Target: acylphosphatase, bacterial, MTLNRTLHVLIHGRVQGVGFRAWTHHQAELHGLNGWVRNCRDGSVEALFSGPDALVEAMLKACQQGPRGAVVERVEVVEDPNMADDPNGDAEDEGFRVLPTV
Starting design: an 81-residue minibinder, DEMEEILKKLKKKFKKLVDLMVKNIGDFPEGRKLVKKYLIALRIIQGIKVEEIDEDELEYYIERFEEMKKKYEEVLEKISQ

Backbone model:
């Protein structure tokens, strides 16, 4: 029995310039998750993960560590997922994407 | 531009090695798992333009190539008896 979930996070710490976006993209594709990741100008990394609940939880757990060069201080769950809740808006283009810095 | 040249060479090397892995170990259970992992990485990197990738992201994929090469050699040793 698999339930789908959408999770929107902000990842804080020494998380830019360390391959975090590439690592996240690769891990999300390995887990079969849809969504996206991007750098934010405040120094954080922002991501949205959509897919089976167990795999989204595994991805969240992995983000606590990040890639080898990262120092993740906090992973903040964004409480209003409806603003970022459009991973299926482009259903013909399902997958995981790296987005431009905001 | 140095990053552009590195990316072009990496795409070429990555594809060559993945193709070889599919051919030589893709039918073995352990090899199949390895092929799946690096086919996904190959698909990602083949879609990247140099203006879309930062140095830290490129380094991530260089490390994945070296990792893939090592793991491929390990599987070849196992199946060669």
């Amino acid at each position: 029995m698999t339930l789908n979930r959408t999770l929107h996070v902000l990842i804080h710490g020494r998380v830019q310039g360390v391959g975090f976006r590439a690592w996240t993209h690769h891990q999300a594709e390995l887990h079969g998750l849809n969504g996206w990741v991007r750098n934010c100008r405040d120094g954080s990394v922002e991501a949205l993960f959509s897919g089976p609940d167990a795999l989204v939880e595994a991805m969240l757990k992995a983000c606590q560590q990040g890639p080898r060069g990262a120092v993740v201080e906090r992973v903040e769950v964004v409480e209003d997922p409806n603003m970022a809740d459009d991973p299926n808006g482009d259903a013909e283009d399902e997958g995981f994407r790296v987005l431009p810095t905001v | 531009d140095e990053m552009e040249e590195i990316l072009k060479k990496l795409k070429k090397k990555f594809k060559k090695l993945v193709d070889l892995m599919v051919k030589n170990i893709g039918d073995f259970p352990e090899g199949r798992k390895l092929v799946k992992k690096y086919l996904i990485a190959l698909r990602i990197i083949q879609g990247i333009k140099v203006e879309e990738i930062d140095e830290d992201e490129l380094e991530y994929y260089i490390e994945r190539f070296e990792e893939m090469k090592k793991k491929y050699e390990e599987v070849l040793e196992k199946i060669s008896q």

Interfaces and binding effects alike came from computation: models generated the complexes, the predictions were scored from them, and nothing here was measured.

### Mutant 1: Y38K

Y38 sits on the binder's helix 2. In the starting design, which served as the first reference, it had no steady contact with the target. The mutation replaced a large aromatic ring with a flexible, positively charged chain.

The complex between the target and the Y38K variant was predicted to bind far less tightly than the reference, which stayed unchanged. The model could not place the mutated interface reliably, so no new contacts can be read from it. Since Y38 made no steady contact, the loss may come from within the binder, where a charge could be a poor substitute for an aromatic ring.

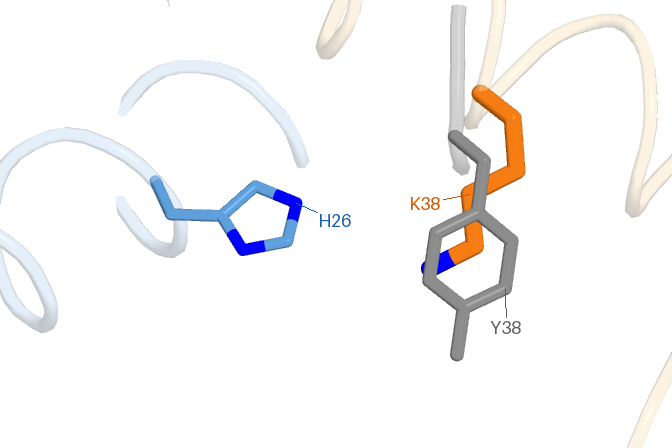
Y38K laid onto the earlier design's pose, with the old side chain in gray, the new one in orange and target residue H26 in blue. Only one of the repeated predictions is pictured each time, with dashes for its possible hydrogen bonds; the text counts only contacts that most of the models share.

### Mutant 2: I40K + Y60M

I40, on helix 2, rested against target residues E29 and L30. Y60, on helix 3, lay against A22, W23 and H26 of the target and hydrogen-bonded to H26. The mutations put a charge at the first position and a flexible, non-aromatic chain at the second.

Regarding the target, the I40K + Y60M variant was predicted to be a far worse binder than the reference, which was kept. Its interface was not modelled with any certainty. Lysine is a poor match for the greasy side chain of L30, and methionine cannot replace tyrosine's hydrogen bond, but the pair does not show which change mattered more.

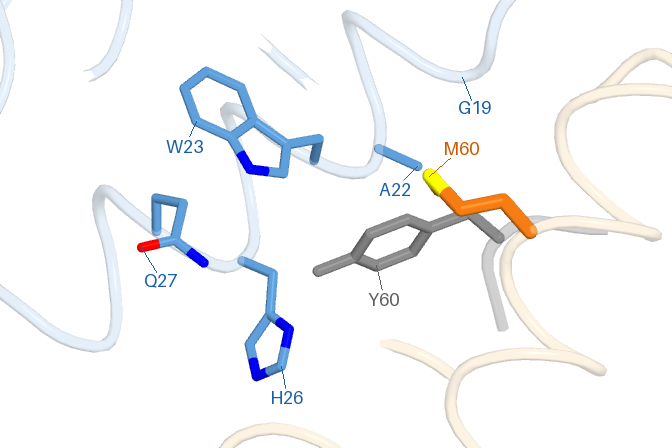
Y60M laid onto the earlier design's pose, near target residues A22, W23 and H26.

### Mutant 3: I44L + E57L

I44, on helix 2, was in contact with H25, H26 and E29 of the target. E57, on helix 3, lay against R21 and A22 and formed a salt bridge with R21. One mutation swapped two greasy side chains of equal size but different shape; the other removed a negative charge.

With I44L + E57L in place, the target was predicted to be engaged far worse than by the reference, so neither mutation was carried forward. The new contacts could not be modelled dependably. Losing the charge opposite R21 is a plausible cause, though the change of shape at 44 may have contributed.

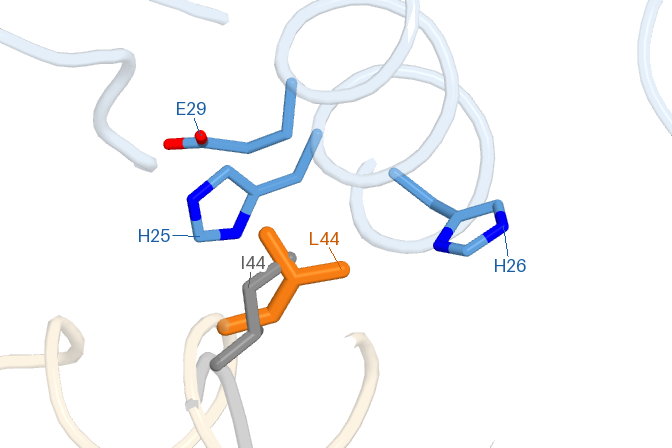
I44L near target residues H25, H26 and E29.

### Mutant 4: N24D

N24 sits near the end of helix 1 and had no steady contact with the target. The mutation kept the side chain's size almost the same but gave it a negative charge.

N24D likely makes the binder, relative to the reference, a tighter one, and it became the new reference. D24 still did not touch the target. The one change at the interface was elsewhere: the binder's D54, already in a salt bridge with R21, now also lay closely against it. How a mutation at position 24 would bring that about is not clear from the contacts.

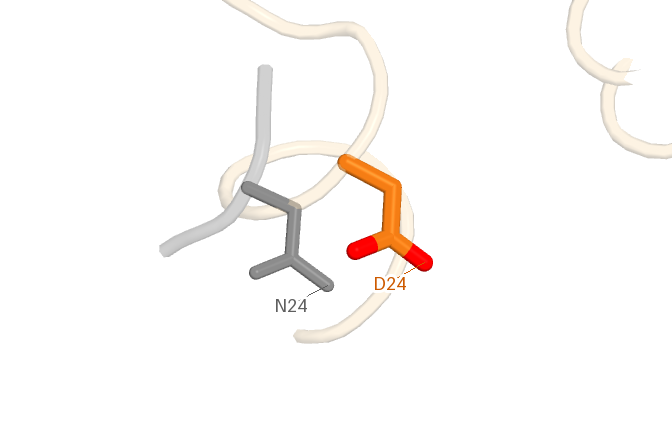
N24D, with no target residue close enough to be drawn.

### Mutant 5: D54V + E57Y

Both positions faced the target's R21. D54, in the loop before helix 3, touched it and formed a salt bridge; E57, on helix 3, did the same and also reached A22. The mutations replaced both acids with uncharged side chains.

Binding to the target under D54V + E57Y was predicted to be severely impaired, and the reference stood. The model gave no trustworthy interface. The likely reason is that R21 lost two negative partners at once, although the separate share of each cannot be told.

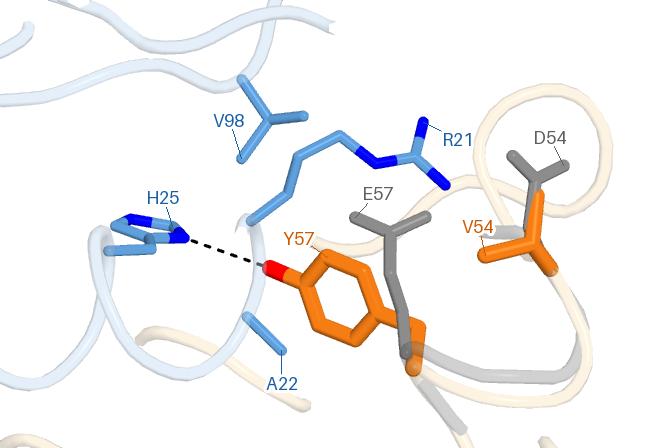
D54V and E57Y near target residues R21, A22, H25 and V98.

### Mutant 6: I40L + I44V

The two isoleucines sit one turn apart on helix 2. I40 met E29 and L30 of the target, and I44 met H25, H26 and E29. Both mutations stayed greasy: leucine changed the branching at 40, and valine shortened the side chain at 44.

The complex between the target and the I40L + I44V variant was predicted to bind far less tightly than the reference, which remained in place. No dependable contacts emerged. Because greasiness was retained, the result hints that the shape and size of these side chains matter, at one position or both.

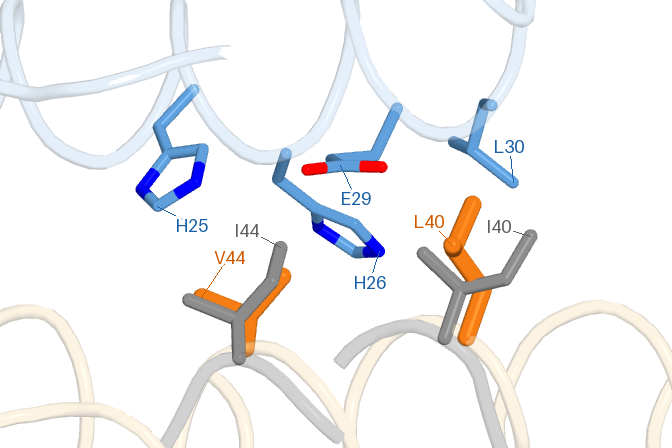
I40L and I44V laid onto the earlier design's pose, near target residues H25, H26, E29 and L30.

### Mutant 7: R43Y + Y60E

R43, on helix 2, formed a salt bridge with the target's E29. Y60, on helix 3, lay against A22, W23 and H26 and hydrogen-bonded to H26. The mutations exchanged a positive charge for an aromatic ring and an aromatic ring for a negative charge.

Regarding the target, the R43Y + Y60E variant was predicted to be a far worse binder than the reference, and it was dropped. The modelled interface was too uncertain to interpret. Two kinds of contact were put at risk together, the charge pairing with E29 and the aromatic contact around W23, so the loss cannot be assigned to either.

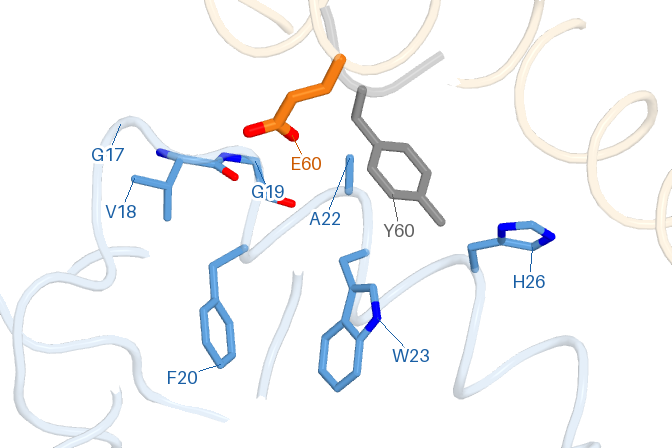
Y60E laid onto the earlier design's pose, near target residues A22, W23 and H26.

### Mutant 8: D27G + A41L

D27, in the loop after helix 1, had no steady contact with the target. A41, on helix 2, touched H26 with its small side chain. The mutations removed a charged side chain from the loop and enlarged the greasy one on the helix.

With D27G + A41L in place, the target was predicted to be engaged better than by the reference, and both mutations were carried forward. L41 still touched H26, while G27 remained away from the target. K37 lost its own contact with H26, including a hydrogen bond from its backbone. The larger leucine may cover H26 more fully and outweigh that loss, but D27G was never tested alone.

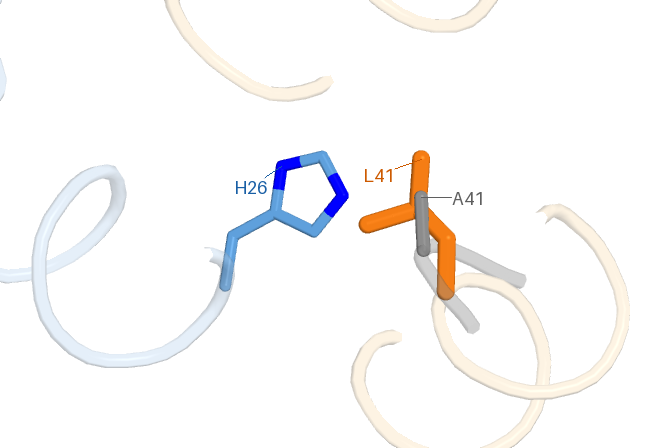
A41L near target residue H26.

### Mutant 9: Y60W + E63W

Y60 kept its contacts with A22, W23 and H26 of the target and its hydrogen bond to H26. E63, farther along helix 3, came only marginally close to R68. Both mutations introduced the largest aromatic side chain.

Y60W + E63W likely makes the binder, relative to the reference, a much looser one, and the reference was retained. This happened although contacts were gained: W60 touched G19 as well as A22, W23 and H26, W63 lay against R68, and K37 recovered its contact with H26. The hydrogen bond from position 60 was gone, as was the negative charge near R68, and either loss could have counted against the pair.

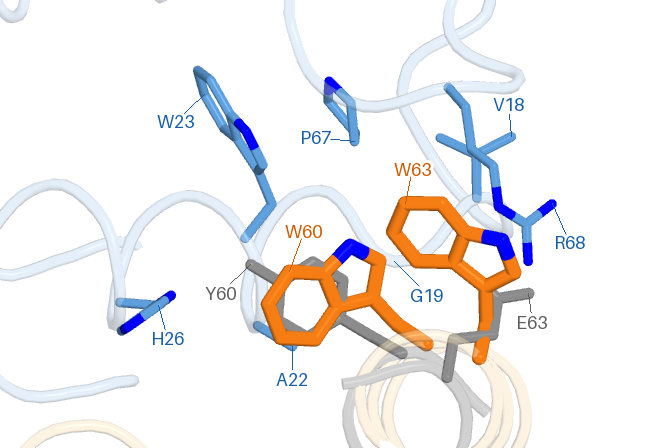
Y60W and E63W near target residues G19, A22, W23, H26 and R68.

### Mutant 10: L41Q + R64W

L41, on helix 2, touched the target's H26. R64, on helix 3, was only just within reach of the same histidine. The mutations made position 41 polar and turned a charged side chain at 64 into a bulky aromatic one.

Binding to the target under L41Q + R64W was predicted to be severely impaired, and the reference did not change. The interface could not be modelled with assurance. Loss of the greasy contact at 41 is one possible reason and the bulk at 64 another.

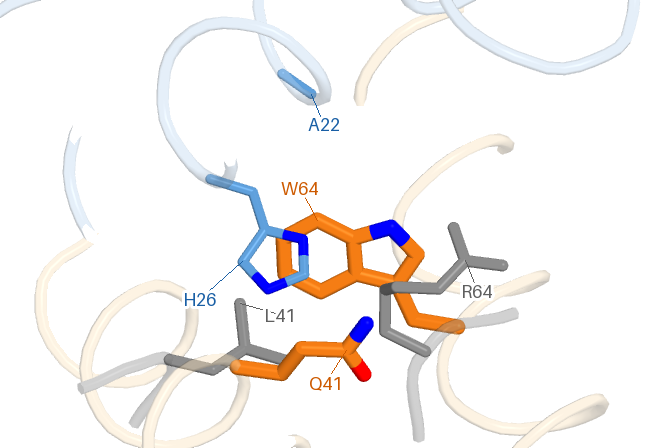
L41Q and R64W near target residues A22 and H26.

### Mutant 11: D56E + E57K

D56, at the start of helix 3, touched G17, V18 and G19 of the target, hydrogen-bonded to the backbone of V18 and G19, and formed a salt bridge with R21. Its neighbour E57 also paired with R21 and touched A22. One mutation lengthened an acid; the other reversed a charge.

The complex between the target and the D56E + E57K variant was predicted to bind far less tightly than the reference, which was kept. Its contacts could not be resolved. Lysine at 57 would set a positive charge near the positive R21, a likely handicap, but the longer acid at 56 may also have fitted badly.

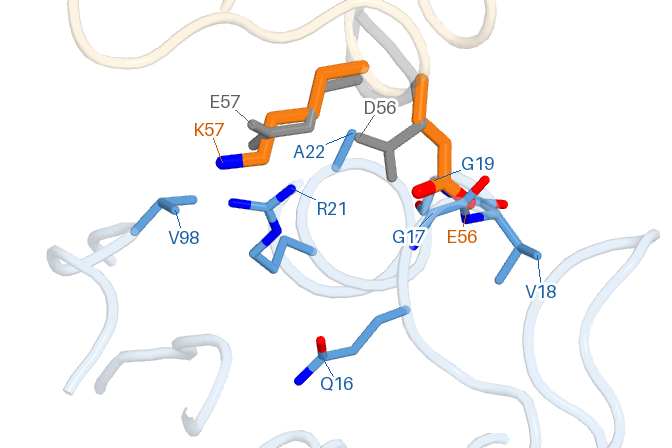
D56E and E57K laid onto the earlier design's pose, near target residues G17, V18, G19, R21 and A22.

### Mutant 12: Y61F

Y61, on helix 3, touched the target's A22. The mutation removed only the hydroxyl group and left the aromatic ring.

Regarding the target, the Y61F variant was predicted to be a far worse binder than the reference, so Y61 stayed. F61 still touched A22, and the listed contacts do not explain so large a drop. The hydroxyl is the only thing missing, which suggests that its polarity matters in some way the contacts do not show.

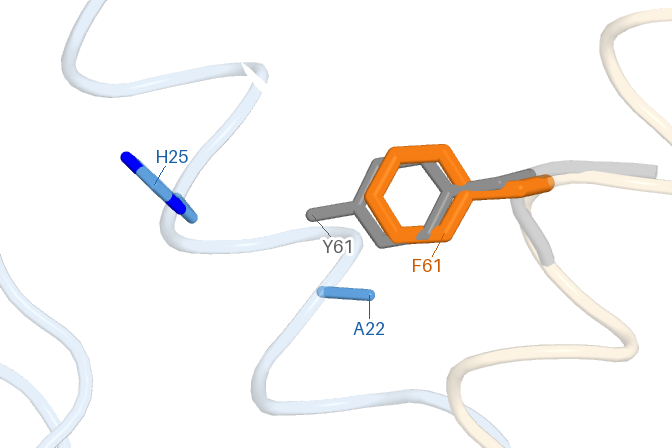
Y61F near target residues A22 and H25.

### Mutant 13: D56E + Y61P

D56 again brought its contacts with G17, V18 and G19, its backbone hydrogen bonds and its salt bridge with R21; Y61 brought its contact with A22. The mutations lengthened the acid and placed a proline within helix 3.

With D56E + Y61P in place, the target was predicted to be engaged far worse than by the reference, which carried on. No reliable interface was obtained. Proline tends to disrupt helices, which could disturb the whole of helix 3, so this pair says little about D56E itself.

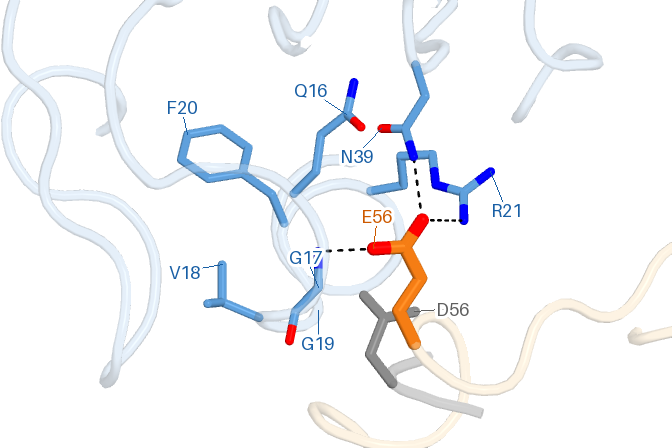
D56E near target residues G17, V18, G19 and R21.

### Mutant 14: R43M

R43, on helix 2, had no steady target contact in the current reference, although it had paired with E29 in an earlier one. The mutation replaced its positive charge with a flexible, uncharged side chain.

R43M likely makes the binder, relative to the reference, a looser one, and it was not adopted. M43 did lie against E29. An uncharged side chain offers that acid no charge pairing, which may be why the added contact did not help.

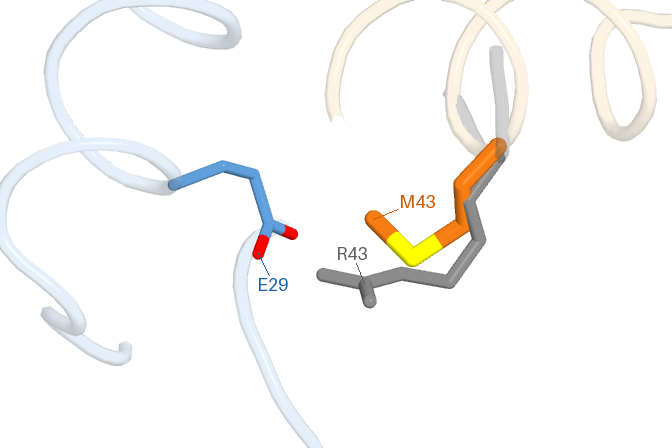
R43M near target residue E29.

### Mutant 15: K37V + D56Y

K37, on helix 2, only grazed the target's L30. D56, on helix 3, held G17, V18, G19 and R21 through the contacts, hydrogen bonds and salt bridge already described. The mutations made the first position greasy and exchanged the acid for an aromatic ring.

Binding to the target under K37V + D56Y was predicted to be impaired, and the reference remained. V37 still only grazed L30. Y56 touched G17 and V18 but had lost the hydrogen bonds to the backbone and the salt bridge with R21. The missing negative charge is the likelier reason, though K37V was not tested separately.

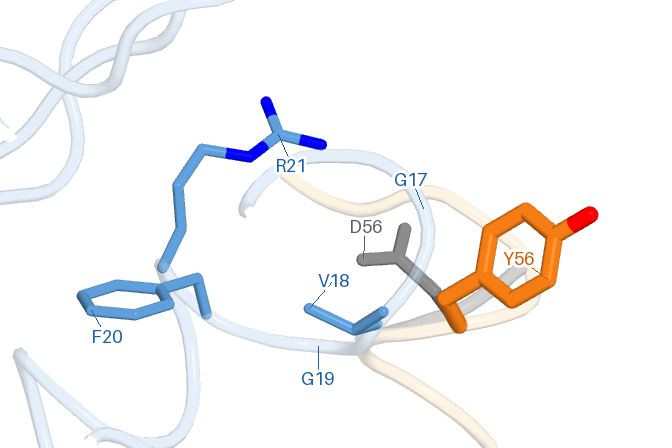
D56Y near target residues G17, V18, G19 and R21.

### Mutant 16: K13E + K33E

K13, on helix 1, and K33, on helix 2, both lay away from the target. Each mutation turned a positive charge into a negative one.

The complex between the target and the K13E + K33E variant was predicted to bind more tightly than the reference, and the pair was carried forward. Neither glutamate touched the target, so no direct contact explains the gain. Both helices are rich in lysine, and easing the repulsion between like charges inside the binder is one possibility.

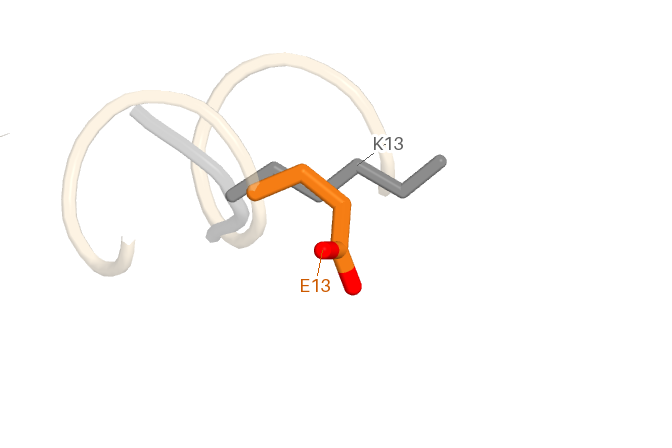
K13E, with no target residue close enough to be drawn.

### Mutant 17: K36R

K36, on helix 2, had no steady contact with the target. The mutation kept the positive charge and changed only the group carrying it.

Regarding the target, the K36R variant was predicted to be about as good a binder as the reference, which was left as it was. R36 made no steady contact either, in keeping with a like-for-like swap away from the interface.

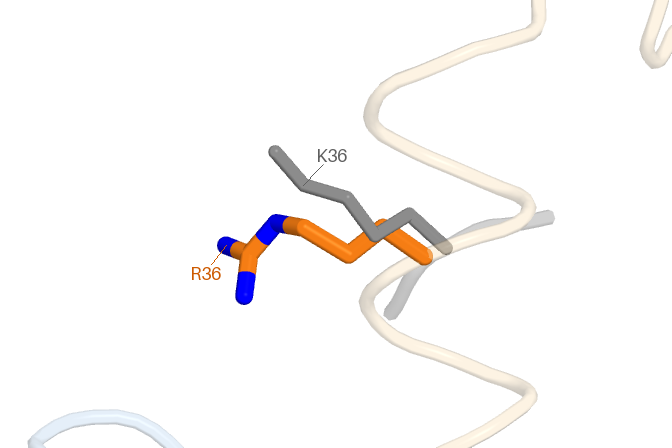
K36R, with no target residue close enough to be drawn.

### The final design

The overall best was the reference left after K36R: the starting design with K13E, N24D, D27G, K33E and A41L. It was predicted to bind far better than the start.

Final design: DEMEEILKKLKKEFKKLVDLMVKDIGGFPEGRELVKKYLILLRIIQGIKVEEIDEDELEYYIERFEEMKKKYEEVLEKISQ

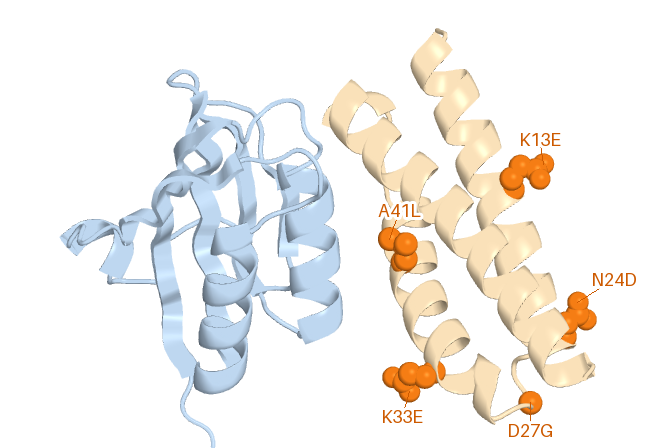
The whole final complex, with the target in pale blue, the binder in pale orange and the side chains that differ from the start as orange spheres.

### What this target wants from a binder

The predictions favor acids opposite the target's R21. D54, D56 and E57 all pair with it, and D56 also holds the backbone of V18 and G19. Every mutant that altered one of these acids was predicted to be worse, even where D56 became the longer glutamate, though always alongside a second mutation.

Around A22, W23 and H26, they favor tyrosine at 60, which combines an aromatic ring with a hydrogen bond; methionine, glutamate and tryptophan all came in losing pairs. Y61 is better supported, since removing its hydroxyl alone was costly.

On helix 2, the predictions favor isoleucine at 40 and 44 and a greasy side chain at 41, where leucine came in with a gain and glutamine with a loss. An arginine at 43 suits the target's E29 better than methionine did. Y38 is also worth keeping, despite having no steady target contact.

What to avoid is losing negative charge near R21, putting lysine at 38 or 40, and assuming that more contact means better binding: the tryptophans at 60 and 63 added contacts and still lost. Positions away from the target deserve attention too, since N24D and the pair K13E + K33E were predicted to help without touching it.